The target is a DUF1090 domain-containing protein from Pseudomonadota.

Target sequence: MIKTVASLLLVAAAWMAPQAYAGCTYPTAPEKIPDGNSATLEEMTAAKTQVVQYNKDMEAYLSCLKLENEGKIAEAGDSITPDQKKELERMQVQKHNAAIDELEAVATQFNEQLRAYNGKNKKK

Starting minibinder: KKEEIKKKLKEMIEKAKKEIKKNPSPENKALYLRLMIFLIDLEFFDDLEEFQEEFDELEKLFEELQ

Predicted starting complex, target first:
């Protein structure tokens, strides 16, 4: 008669993305930038990797801030005023600029030690 | 060559940082971060002549965002 294969398991899928983010995580700077005058190549290489990762983590933090503000605006819908939007954007700019300054400080410190390392170890 | 690239790169980084503080856009942020990583790589590797093409691309992107 009739062969009905009507069973489809609709995906009661993984709505359990439980970590609906409570906020953006500010990255932790590398614990230690080695002294280039005494560091080994392996220590300098590990530190470079940490600084590059810190840069990438900061990029993710800044992107998260943008999404967080967009989410707040979307959740508020018509109840958010222009002044409230402007304040959210001002705070985002403040956090953005502080993060860029911190990243620059870390990268500059690493490059200073790298120059010291190169001066002692790469040529005569 | 490498010292010339580093000098231009440092100037581009300073200008990009000032632009980000005045107008923080995703494009300006991404370019600043790429420039910082590229400077680190230039300082770390002595034989980066093969990065000339990447520097030329970054310089072009930088000028497009001016």
């Amino acid at each position: 008669m009739i062969k009905t294969v009507a069973s489809l398991l609709l995906v009661a899928a993984a709505w359990m993305a439980p970590q609906a983010y409570a906020g953006c995580t500010y990255p932790t700077a590398p614990e230690k930038i080695p002294d280039g005058n005494s560091a080994t190549l392996e220590e300098m290489t590990a530190a470079k990797t940490q600084v590059v990762q810190y840069n990438k983590d900061m990029e993710a933090y800044l992107s998260c801030l943008k999404l967080e503000n967009e989410g707040k605006i979307a959740e508020a819908g018509d109840s958010i005023t222009p002044d409230q939007k402007k304040e959210l954007e001002r705070m985002q700019v403040q956090k953005h600029n502080a993060a860029i300054d911190e990243l620059e400080a870390v990268a500059t410190q690493f490059n200073e030690q790298l120059r010291a390392y190169n001066g002692k170890n790469k040529k005569k | 060559k490498k010292e010339e690239i580093k000098k231009k790169l440092k100037e581009m980084i300073e200008k990009a940082k000032k632009e980000i503080k005045k107008n923080p856009s995703p494009e300006n942020k991404a370019l600043y971060l790429r420039l910082m990583i590229f400077l680190i790589d230039l300082e770390f590797f002595d034989d980066l002549e093969e990065f000339q093409e990447e520097f030329d691309e970054l310089e072009k992107l930088f000028e497009e965002l001016q």

Every structure and ranking here reflects a computed prediction of the interface, not an experiment.

## Mutant 1: I40V, D46G

On the binder's second helix, I40 rests against target K48 and F110, while loop residue D46 forms a salt bridge with target K122. The mutant ranks worse, so the starting design remains the parent. No reliable pose emerges. Both edits shrink a contacting side chain, and either could be responsible.

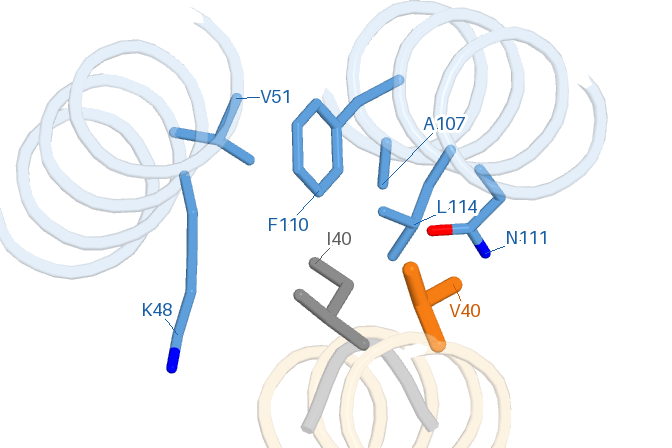
I40V near target K48 and F110, with the old side chain gray, the new one orange and target residues blue. The close-ups each come from a single predicted structure, whose polar contacts are dashed; the description keeps to bonds found in a majority of the models.

## Mutant 2: I40Y, F44S

I40 now changes together with F44, which ends helix 2 and nestles among target M44, T45, K48 and L114. This pair also ranks worse and cannot be placed with confidence. Losing the phenyl ring probably costs packing, though tyrosine may also be too bulky at 40.

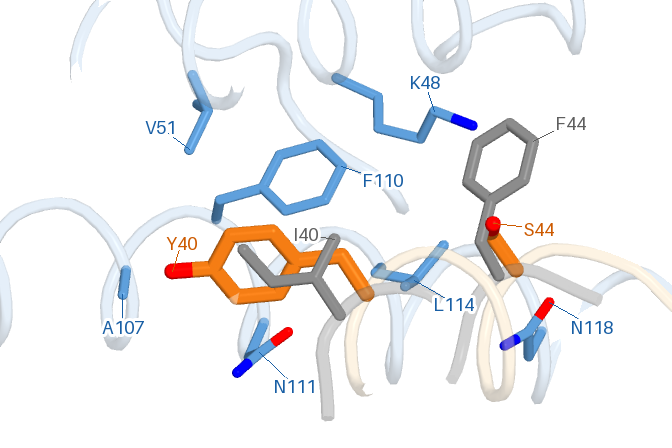
I40Y and F44S beside target K48, F110 and L114.

## Mutant 3: D41F

D41, on helix 2, makes a salt bridge with target K48. Phenylalanine ranks worse and leaves the pose uncertain. The likely cost is the negative charge that complemented the lysine.

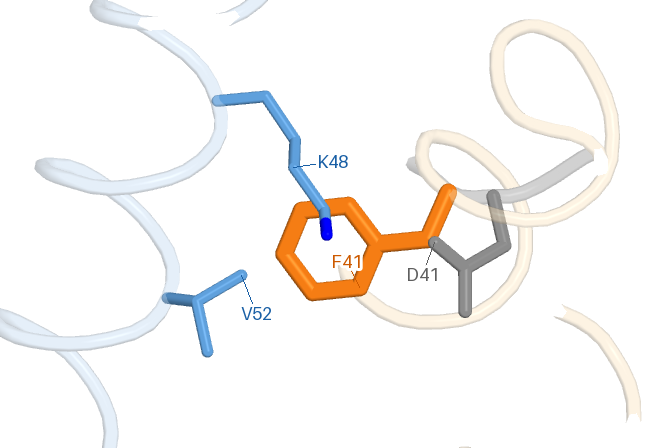
D41F with target K48 and V52.

## Mutant 4: L33Q, M36L, F45Y

In helix 2, L33 touches target N55, E59, I100 and L103, while M36 only grazes target N55 and A107. Loop residue F45 brushes target K48. The combination ranks better and becomes the parent.

Q33 hydrogen bonds to the backbone of target N55 and stays against E59. L36 meets target L103, binder I20 picks up target I100, and Y45 remains peripheral. Glutamine plausibly suits the polar patch and leucine the hydrophobic one beside it, but no single edit can take the credit.

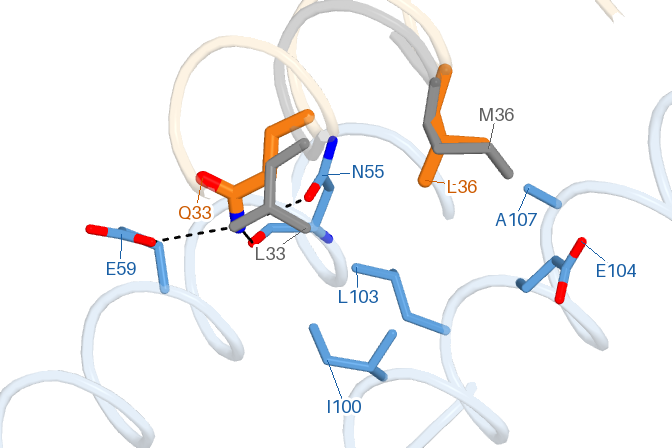
L33Q and M36L facing target N55, E59 and L103.

## Mutant 5: I37V, E43R, F44W

Along helix 2, I37 contacts target V52 and N55, E43 lies against target L114 and R115, and F44 occupies its patch around target K48. The ranking is about level, so the parent stays.

V37 loses target V52, R43 hydrogen bonds to target N111, and W44 keeps the old ring's contacts while reaching target L41. Gains and losses may cancel, and a larger aromatic seems tolerable at 44.

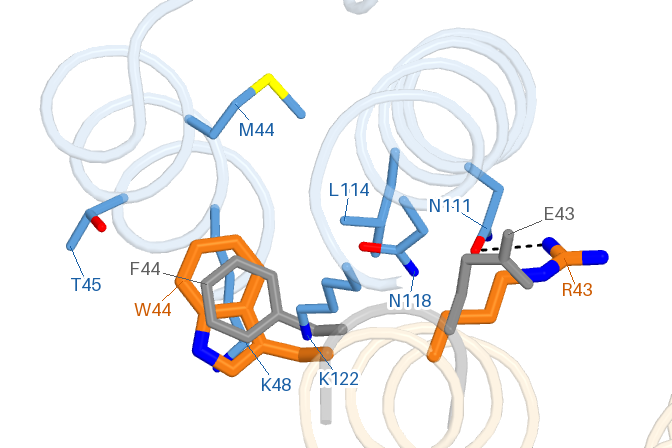
F44W and E43R among target M44, K48, N111 and L114.

## Mutant 6: K21R, E43P

K21, on helix 1, touches target N97 and pairs with D101. E43, besides its side-chain packing, has a backbone hydrogen bond to target N118. The result ranks far worse, with no dependable pose. Arginine preserves the charge, so helix-distorting proline is the likelier culprit, although it is not tested alone.

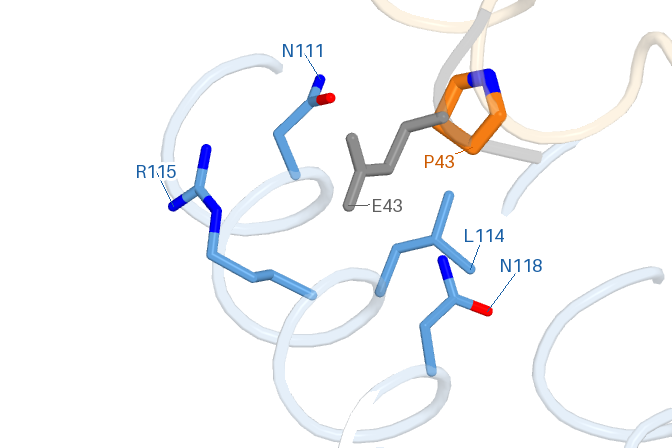
E43P next to target L114, R115 and N118.

## Mutant 7: L39R

L39, on helix 2, hardly reaches target N111. Arginine ranks better and is carried forward. It hydrogen bonds to target T108 and lies along N111, while binder E43 adds a hydrogen bond to target N118. Binder K10 and E14 also cease to sit near like charges on the target. A long hydrogen bond donor appears to suit this polar surface better than leucine.

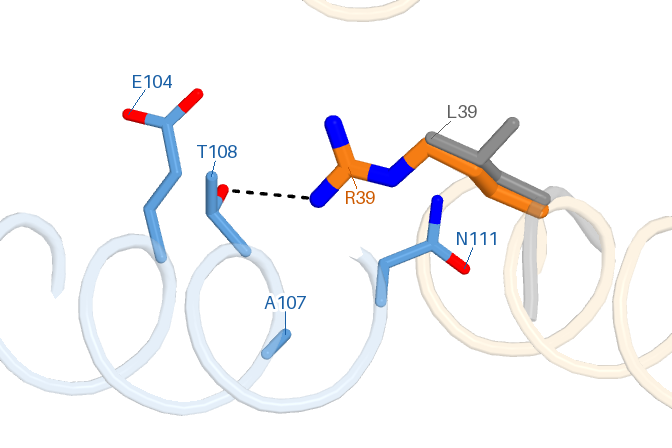
L39R by target T108 and N111.

## Mutant 8: I37F, E43Q, F44V

In the parent, I37 covers target V52 and N55, E43 engages target L114, R115 and N118, and F44 sits by target M44, T45 and K48. This mutant ranks far worse.

The binder adopts a different pose, with F37 near target L62 and I100, Q43 at target T108, and V44 on target V51 and F110. Extra bulk at 37 and less at 44 may together spoil the original fit.

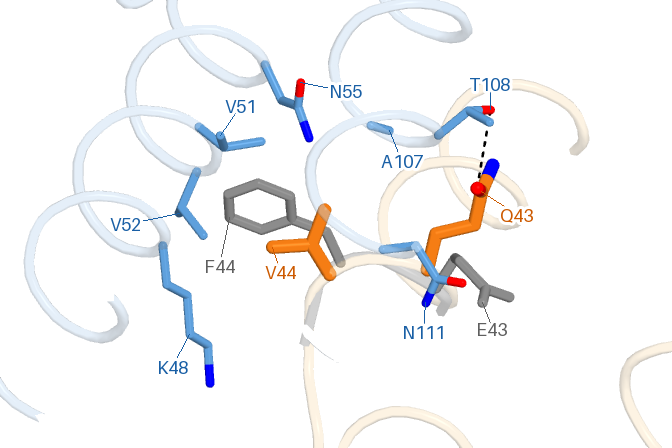
F44V and E43Q near target V51, T108 and N111, with the old binder overlaid on the new pose.

## Mutant 9: R39K

R39 hydrogen bonds to target T108 and leans on N111. Swapping in lysine ranks worse. K39 still touches target N111 but misses T108, and binder Q33 and E43 lose hydrogen bonds to target N55 and N118, respectively. Since the charge is unchanged, arginine's reach and guanidinium group are probably what matter.

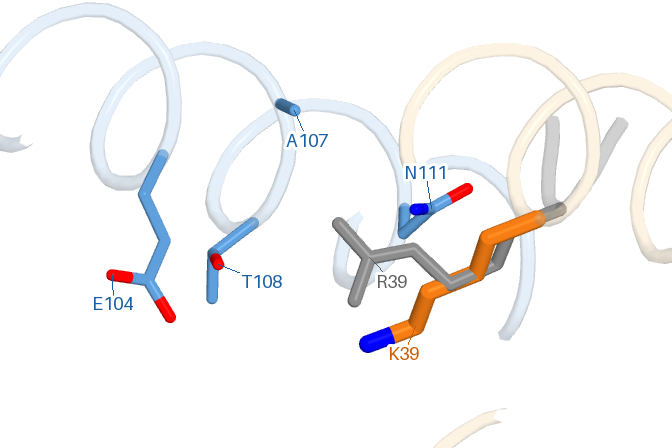
R39K opposite target T108 and N111.

## Mutant 10: F44S

F44 fits against target M44, T45, K48 and L114, with a backbone hydrogen bond to target K122. On its own, serine ranks worse. The backbone bond survives but the packing disappears, which suggests that the ring itself earns its place.

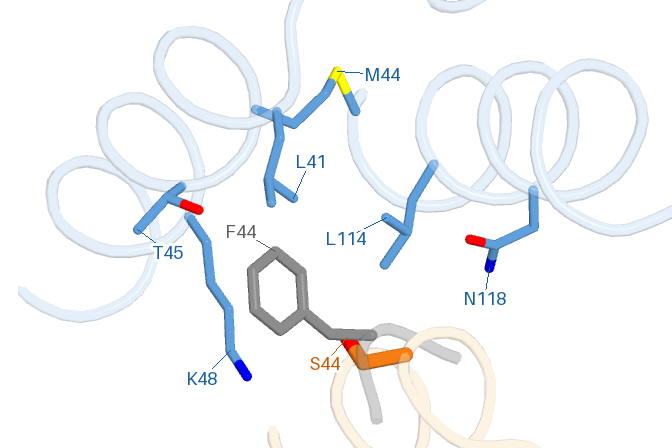
F44S amid target M44, T45, K48 and L114.

## Mutant 11: I20S, I40Y

I20 links helix 1 to target I100, and I40 contacts target K48 and F110. Together the edits rank far worse.

S20 trades its packing for a backbone hydrogen bond to target H96. Y40 spreads across target V51, A107, F110 and N111, yet binder Q33 and R39 lose hydrogen bonds to target N55 and T108. Tyrosine may push the helix out of position, though losing I20 could matter as much.

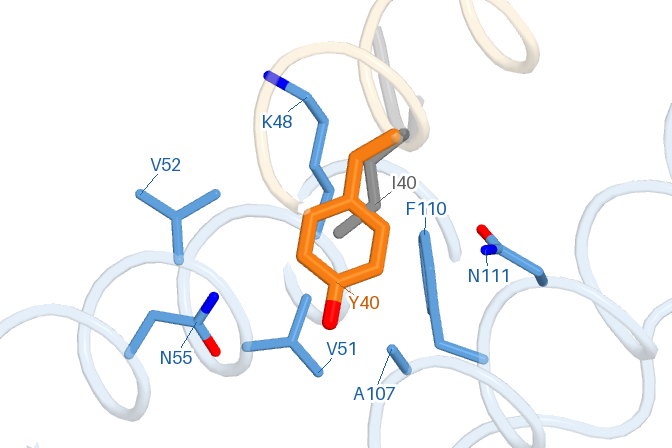
I40Y against target V51, A107, F110 and N111.

## Mutant 12: Y32F, L36M, R39K

On helix 2, Y32 touches target I100, L36 touches target L103, and R39 bonds to target T108. The trio ranks worse.

F32 keeps target I100, M36 shifts to target E104, and K39 only skims target N111. Binder Q33 also loses its packing with target N55. R39K already hurts alone and could explain the drop, so the other edits are hard to judge.

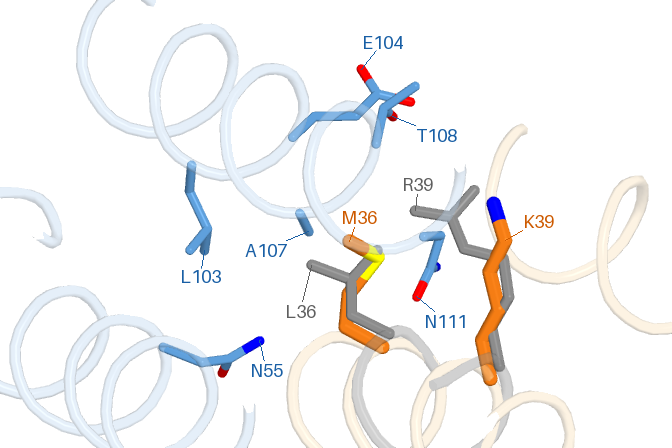
L36M and R39K with target L103, E104, T108 and N111.

## Mutant 13: L36I

L36 sits against target L103. Its isomer ranks about the same and is not kept. I36 leaves target L103 and just brushes A107. The contacts do not explain why that loss has so little effect.

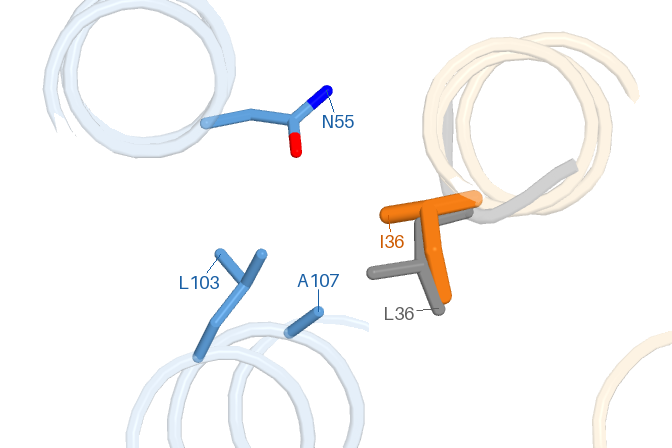
L36I near target L103 and A107.

## Mutant 14: Y32F

Y32 lays its ring on target I100. Removing only the hydroxyl ranks better, giving a new parent.

F32 touches both I100 and E104 of the target, and binder L36 adds target E104 and A107. The plain ring may allow snugger packing, outweighing a lost backbone hydrogen bond from Q33 to target N55 and F44's lost contact with target M44. The other edits in mutant 12 apparently masked this benefit.

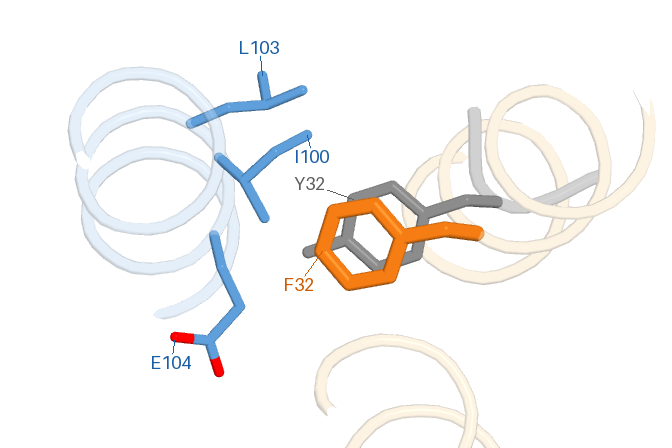
Y32F beside target I100, L103 and E104.

## Mutant 15: F32Y, R39F, E43A

F32 covers target I100 and E104, while the R39 and E43 side chains hydrogen bond to target T108 and N118. The mutant ranks far worse.

Those side-chain bonds vanish, A43 no longer reaches target R115, and Y32 retains only target I100. Binder L36 also loses target L103 and E104. Undoing a helpful edit and stripping out polar groups probably add up.

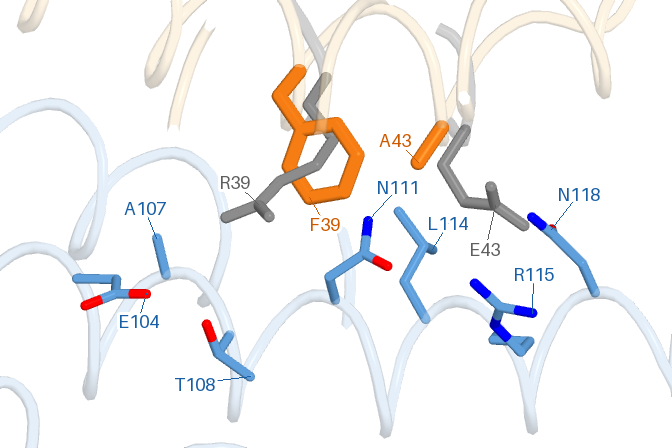
E43A and R39F facing target T108, N111, R115 and N118.

## Mutant 16: E43W, F44K

E43 contacts target L114, R115 and N118, and F44 lies against target T45, K48 and L114. Replacing both ranks far worse. W43 makes only glancing contact, and K44 puts a positive charge near target K48. Repulsion likely compounds the lost packing and hydrogen bonds.

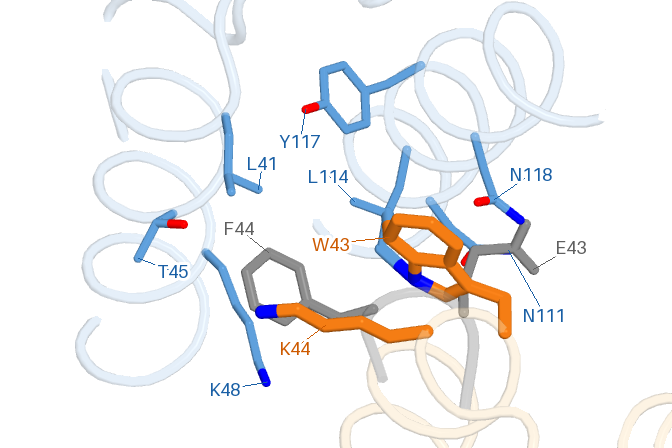
E43W and F44K around target K48, L114 and N118.

## Mutant 17: P26K

P26, early in helix 2, has no consistent target contact in the parent. The ranking is essentially unchanged, and the edit is dropped. K26 finds no steady partner either, which fits a peripheral position, although binder F44 regains target M44.

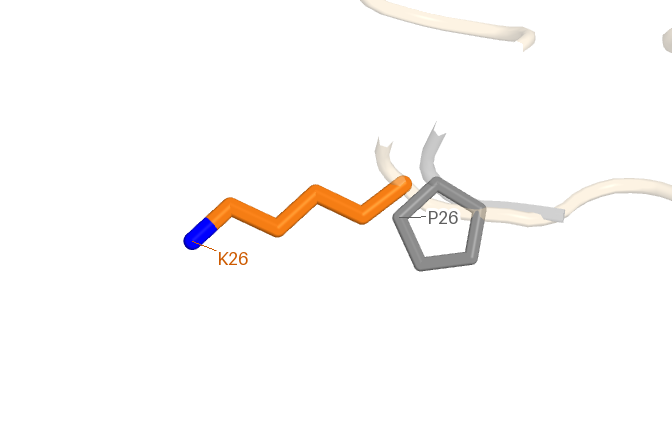
P26K, with no target residue close enough to draw.

## Mutant 18: K1S, N28R

Neither K1 at the binder's N-terminus nor N28 in helix 2 holds a steady contact with the target. The pair ranks better, and both edits are kept. S1 and R28 make no lasting contact either, and binder P24 stops touching target H96. The contacts leave this gain unexplained.

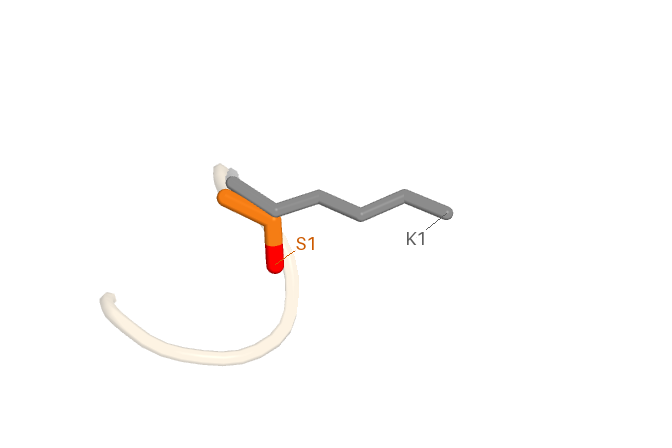
K1S, with no target residue within drawing range.

## What the predictions favor

Mutant 18 is the best overall. It carries K1S, N28R, Y32F, L33Q, M36L, L39R and F45Y, ranks far better than the start, and has a confidently predicted interface.

Final sequence: SKEEIKKKLKEMIEKAKKEIKKNPSPERKALFQRLLIFRIDLEFYDDLEEFQEEFDELEKLFEELQ

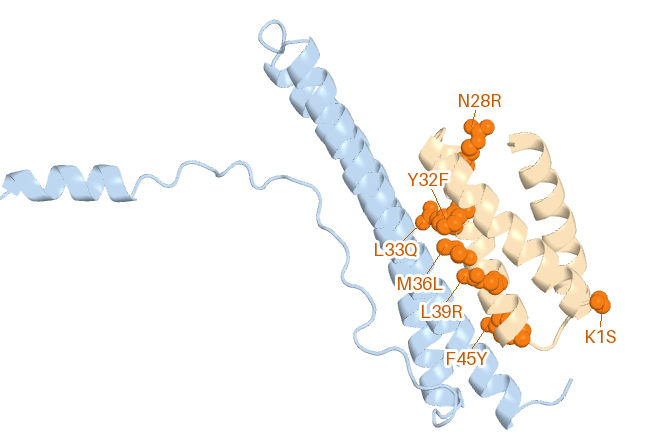
The final complex, with the target pale blue, the binder pale orange and side chains that differ from the start as orange spheres.

The predictions favor a binder whose second helix carries most of the interface through hydrophobic side chains. That means phenylalanine at 32 on target I100 and E104, and aliphatic residues at 36, 37 and 40 against target L103, V52 and F110, respectively. Position 44 calls for an aromatic ring among target T45, K48 and L114.

Around these, the favored design matches polar groups: arginine at 39 for target T108, aspartate at 41 for target K48, glutamine at 33 for target N55, and glutamate at 43 for target N118. The last two are never tested alone. Helix 1 adds I20 on target I100, with K17 and K21 facing the target's acidic D101 and E104 patch.

Single edits argue against serine at 44, phenylalanine at 41, lysine or leucine at 39, and tyrosine at 32. Combined edits suggest, less firmly, avoiding a resized side chain at 40, proline at 43, and a positive charge at 44 beside target K48.